A cysteine sits in a loop of our target, a Trm112 family protein from Planctomycetota, just past a short, leucine-rich helix. Its backbone offers a place to hydrogen-bond amid hydrophobic side chains, and a 91-residue minibinder is modelled against this surface. Every structure and binding outcome here is a computed prediction, and none comes from an experiment.

The target sequence: MTHRKTNPLQRVIDLELLQLLCCPVDRSPLHEAGPDLLNAINEAIQKNALYTLSGRPVQKQVHGVLVRRDNSVGYLIHDFIPALIGEEGVDLAPFERVSLS

The starting binder: NNEGLSKSEKKEVKETVKKALRSLNKTEKLAKKKAKKHGYEKEFKKLAKKADKIRKEIKNSKEPTLRHIDILRDIIQEMIKLWYLLKRLDQ

A model of the two together, with the target as the first chain:
Amino acid sequence: MTHRKTNPLQRVIDLELLQLLCCPVDRSPLHEAGPDLLNAINEAIQKNALYTLSGRPVQKQVHGVLVRRDNSVGYLIHDFIPALIGEEGVDLAPFERVSLS
Amino acid sequence: NNEGLSKSEKKEVKETVKKALRSLNKTEKLAKKKAKKHGYEKEFKKLAKKADKIRKEIKNSKEPTLRHIDILRDIIQEMIKLWYLLKRLDQ
């Protein structure tokens, strides 16, 4: 048996608590991205094509994404903890067709 | 306050507070370890005092409330923010 990270993600904050987390900017609700959006984001990271809202390139694969209710901003989950800081968000407009699913 | 909540909604609030308290314990431990590593114990202590205050308020209440959930959420998100900012110092 190979040792690899589980699917689902190991995380500090369980899935039921995720309903309580909110956008650090406008306090709107967040939900976890589905697998298609997660895969698209990790593909963009591998191609060096994903930047935070502050302009910082995202260089590491992520284990999940918390998506704001309006589907416009996502917050990346690094080392099983979400980066809930406004400037660390990513613009989801390039993924609009995927984020709707 | 819980004014206007049904019995089932009050039960959901109680369960949510229990889960939030567990998440507070976990995030507080992570933030404490990172703060000790990088010499930010004073910043961590401010958050820990807020955490202790809300734990005491919940313990002394007749039942947990929506306001308790809001306060717990804010402290948890502050703990996560502190942890994340300090993690960047590892690199």

Binder helix 3 supplies most of the interface, running from the target's L20 and that cysteine, C22, to the target loop spanning D79 to I85. Binder helix 1 lies against the target's V12, E16 and L17.

Is the S23→D variant predicted to bind worse than the starting design? Yes, worse, so the start remains the parent, the design on which we build. In binder helix 1, S23 rests against target L17, whereas the aspartate meets target L20 and the binder adopts a different pose. A negative charge may be unwelcome so near the target's acidic D14 and E16.

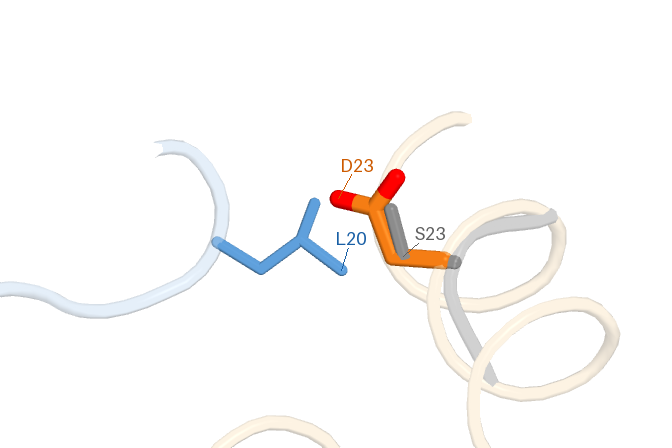
S23→D near target L20, with the old binder laid onto the new pose, the old side chain in gray, the new one in orange and the target in blue. Dashes in these pictures mark polar contacts in a single prediction; a bond that most other predictions lack is treated as absent in the text.

Which word fits Y84→L: beneficial, detrimental or neutral? Neutral, by prediction, and the parent stays. In binder helix 3, leucine keeps the tyrosine's contacts with target A83 and I85 but does not reach E88. Other contacts come and go, including a new salt bridge from binder R22 to target D14, so gains may offset losses.

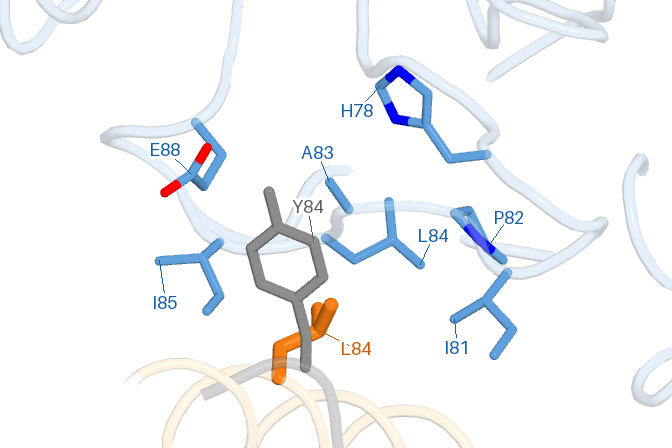
Y84→L among target residues including A83, I85 and E88.

Could you say whether the binder is expected to attach better after L30→Q? Yes, it is, and this variant becomes the parent. The leucine in helix 1 touches target V12 and I81, while glutamine finds no lasting partner on the target. A polar side chain may suit this edge of the interface, but the contacts alone do not explain the gain.

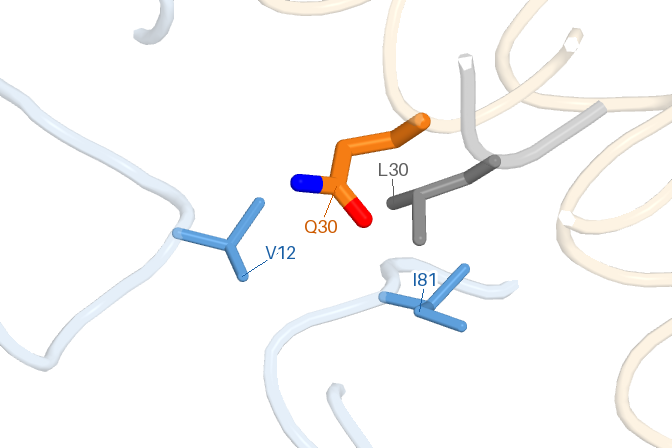
L30→Q with target V12 and I81.

Is W83→Y worse for predicted binding? Yes, far worse, and it is dropped. The tryptophan in binder helix 3 spans target V12 and I81, while tyrosine reaches only I81. Binder K19 gains a salt bridge to target E16 as binder R22 loses one, and packing disappears between binder A20 and target L20 and between binder Q77 and target C22. The disturbance seems to spread well beyond the ring.

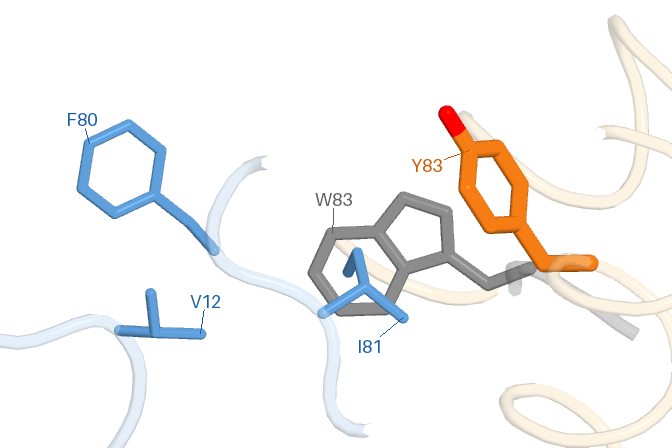
W83→Y beside target V12, F80 and I81.

Would you call Y84→I beneficial, detrimental or neutral? Strongly detrimental in the prediction, so tyrosine stays. In this parent, binder Y84 lies against target I81, A83, I85 and E88 and hydrogen-bonds to E88. Isoleucine keeps only A83 and I85, and binder Q77, I80 and K87 also lose packing. Why might leucine fare differently? Isoleucine branches next to the backbone and may fit this helix less comfortably, though the leucine was tested in a parent with no such hydrogen bond to lose.

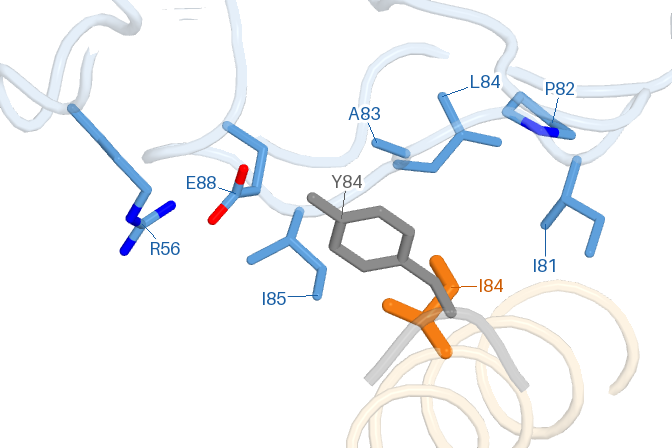
Y84→I with target residues including I81, A83, I85 and E88.

Does the modelled binder attach better after Q77→K? No, far less well, and the parent stands. Binder Q77, in helix 3, nestles among target L21, C22 and L84 and hydrogen-bonds to the C22 backbone. The lysine variant cannot be placed reliably on the target, so we have no new contacts to read. A plausible cause is the cost of putting a positive charge among hydrophobic residues, near target R27.

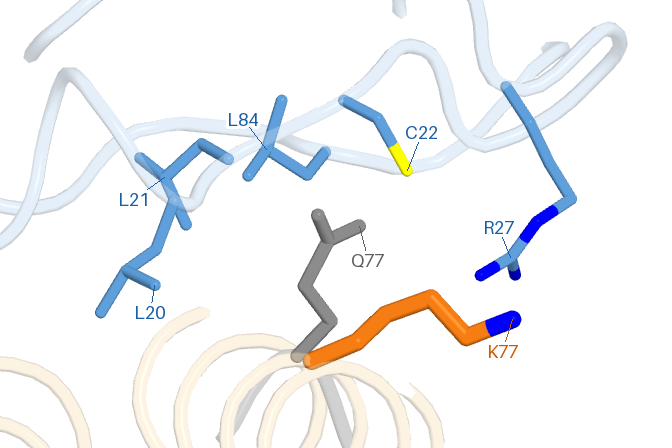
Q77→K, with the variant laid onto the earlier design's pose, near target L21, C22, R27 and L84.

Is the W83→L variant a worse predicted binder than the parent? No, it is better, and leucine is carried forward alongside Q30. Binder L83 keeps the contact with target I81 and gives up V12. Tyrosine does the same with the opposite result, so those contacts cannot be the explanation. Perhaps a smaller, nonaromatic side chain lets helix 3 settle more easily.

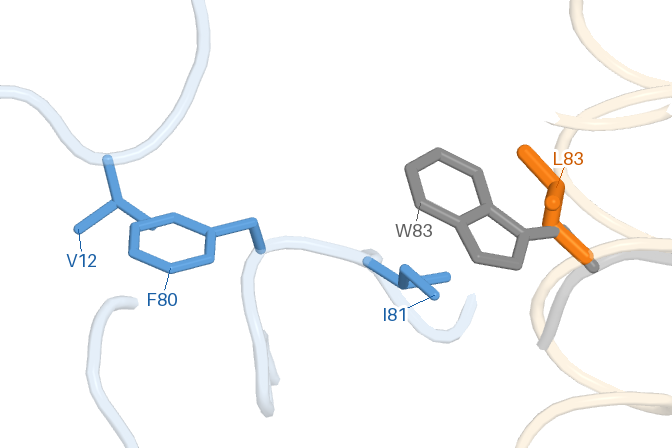
W83→L beside target V12, F80 and I81.

Beneficial, detrimental or neutral: which is S23→A? The computed effect is neutral, and the parent is kept. Binder S23 now only grazes target E16, L17 and L20, while alanine sits against L17. Trading one very small side chain for another apparently changes too little to matter.

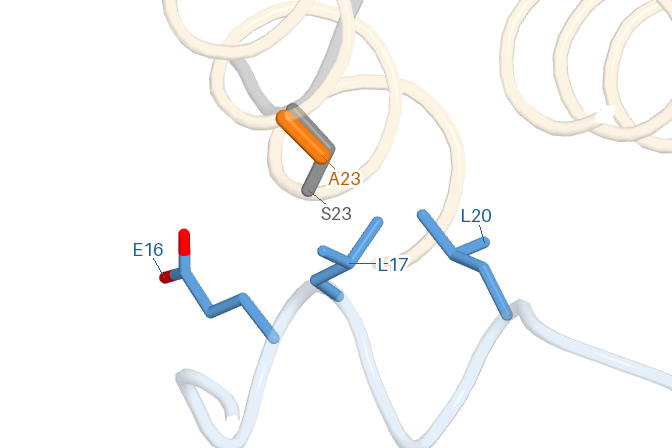
S23→A facing target E16, L17 and L20.

Can you tell whether S23→Q makes the binder attach better? Yes, predicted binding improves, and this is the new parent. Where serine only brushes the surface, glutamine lies along target E16, L17 and L20 and hydrogen-bonds to D14 and E16. Its length and uncharged amide probably let it cover the leucines while reaching the acidic residues. Helix 3 adjusts too: binder Q77 trades target L21 for L84, and binder R73 leaves target C22 and the similarly charged R27.

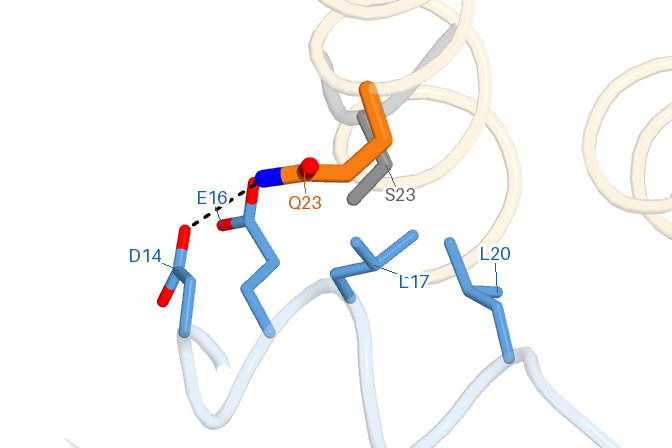
S23→Q facing target D14, E16, L17 and L20.

Is the L47→I variant expected to bind worse than its parent? No, they are comparable, and we keep leucine. Position 47 lies in binder helix 2, where neither side chain makes a persistent contact with the target. Contacts shift around binder R73 and Q77 with no evident net effect.

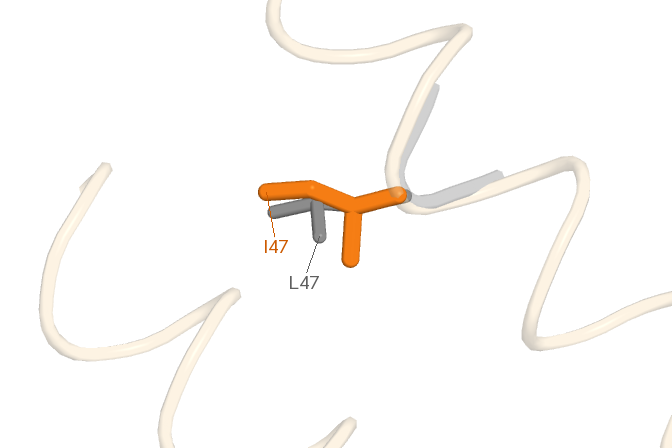
L47→I, with no target residue close enough to be drawn.

Does K34→L help, hurt or make no difference? It makes little difference to computed binding and is not adopted. Neither lysine nor leucine at this helix 1 position holds on to the target, so the added hydrophobic surface seems to have no partner there. A new hydrogen bond from binder Q91 to target K60 brings no clear advantage.

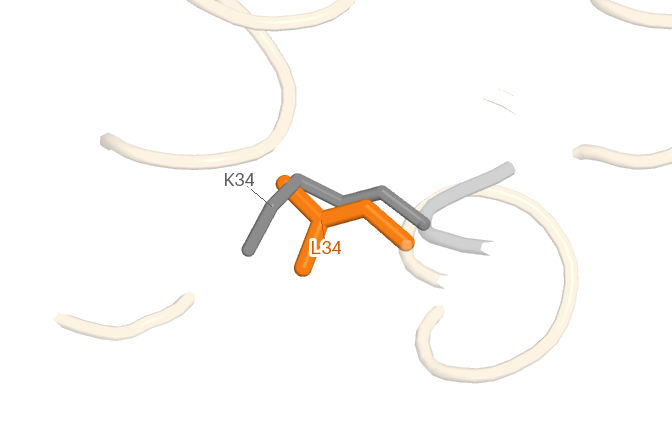
K34→L, with no target residue near enough to appear.

Would you expect the binder to attach better after I80→Y? No, it is predicted to attach less well, and isoleucine stays. Binder I80, in helix 3, fits among target L17, L21 and P82. Tyrosine keeps L17 and P82 but loses L21, and binder R73 comes close to the positive target R27 again. This hydrophobic spot probably suits a compact aliphatic group better than a long ring with a polar tip.

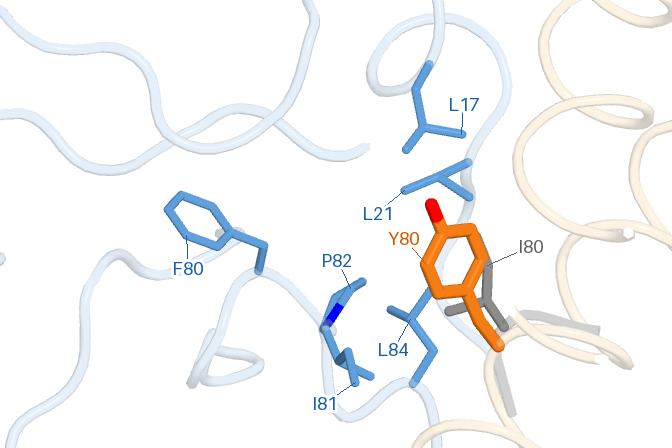
I80→Y among target residues including L17, L21 and P82.

Is the R73→H variant worse in modelled binding? Yes, far worse, so arginine is retained. Both side chains at this helix 3 position touch target L20 and hydrogen-bond to its backbone, which leaves the drop unexplained locally. Elsewhere, binder Q23 loses its hydrogen bond to target D14, and binder I80 parts from target L17. The shorter histidine may keep its own bond at the expense of the fit farther away.

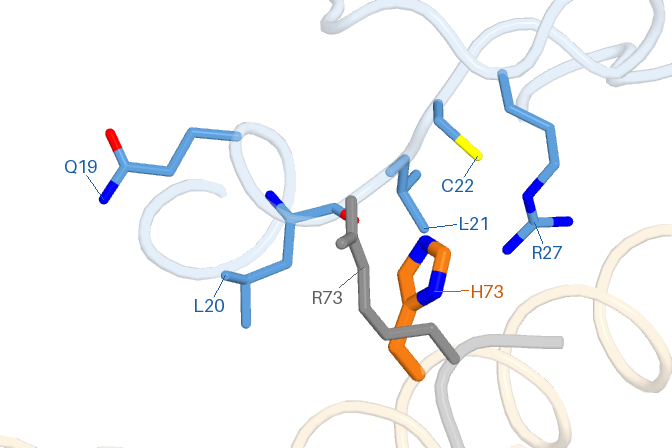
R73→H near target Q19, L20, L21, C22 and R27.

How would you class Q77→N: beneficial, detrimental or neutral? Neutral, the prediction says, and glutamine remains. Asparagine preserves the hydrogen bond to the target's C22 backbone, adds one to the L20 backbone, and leans on L21 instead of C22 and L84. Binder I80 meanwhile moves from target L17 and L21 to L84. Set beside the lysine result, this suggests that an uncharged amide matters more here than its exact length.

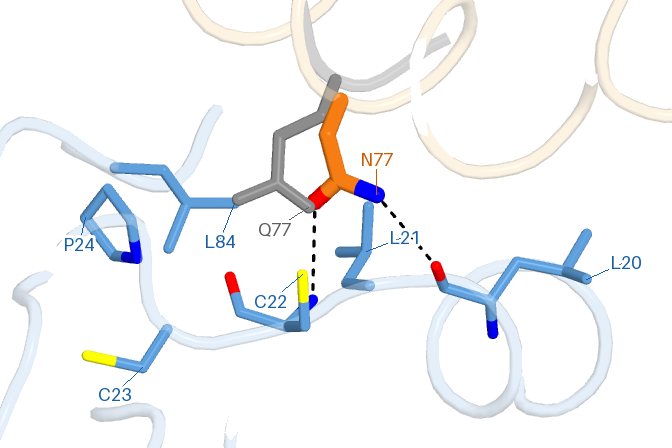
Q77→N with target residues including L20, L21, C22 and L84.

Could you say whether the binder holds on better after L83→S? No, predicted binding is about as before, and leucine is kept. Serine still touches target I81, as leucine does. That a small polar residue serves equally well suggests this position needs little hydrophobic bulk.

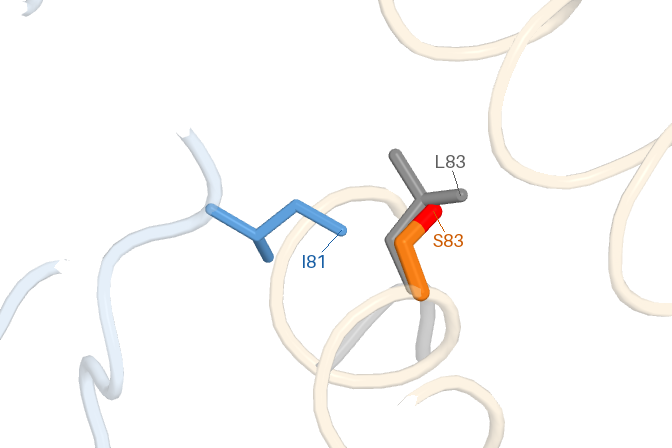
L83→S beside target I81.

Is the Q23→R variant predicted to bind worse than the parent? Yes, far worse, and glutamine stays. Arginine forms a salt bridge with target D14 and still touches L17 and L20, but it loses glutamine's hydrogen bond and packing with E16. Binder I80 also loses target L21, and binder R73 again approaches target R27. Opposite charges apparently do not make up for a poorer fit.

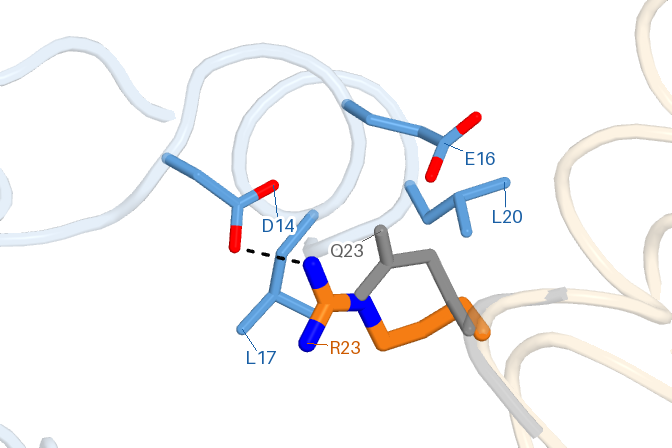
Q23→R facing target D14, E16, L17 and L20.

The best design overall carries S23→Q, L30→Q and W83→L. It is predicted to bind far better than the start, and its interface is modelled with confidence.

Its sequence: NNEGLSKSEKKEVKETVKKALRQLNKTEKQAKKKAKKHGYEKEFKKLAKKADKIRKEIKNSKEPTLRHIDILRDIIQEMIKLLYLLKRLDQ

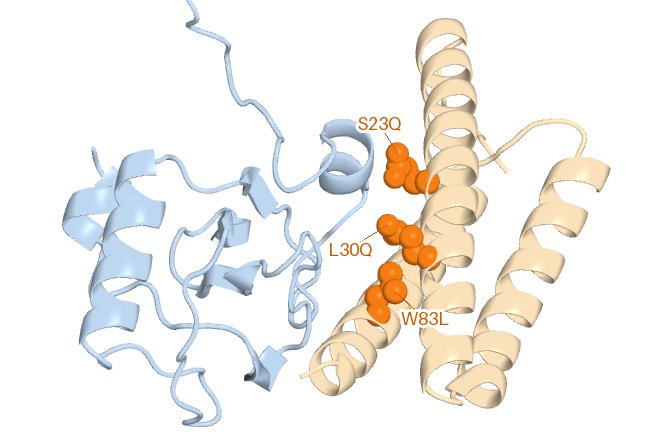
The whole final complex, with the target in pale blue, the binder in pale orange and the side chains that differ from the start as orange spheres.

So what does this target want from a binder? The predictions favor a helix that hydrogen-bonds to the target backbone while covering the hydrophobic side chains around it. That means arginine at binder position 73 for target L20, an uncharged amide at 77 for target C22, and a compact hydrophobic residue such as isoleucine at 80 for target L17, L21 and P82. Tyrosine at binder position 84 covers target A83 and I85 and reaches E88, though leucine is tolerated in the starting design. Salt bridges from binder D74 to target R27 and from binder R88 to target E88 flank these contacts, but no variant tests them directly.

On the binder's helix 1, the predictions favor glutamine at 23, which meets both the acidic residues and the leucines of the target, and glutamine over leucine at 30. At binder position 83, leucine or serine will do. They argue against aromatic rings at 83, aspartate or arginine at 23, histidine at 73, lysine at 77, tyrosine at 80 and isoleucine at 84.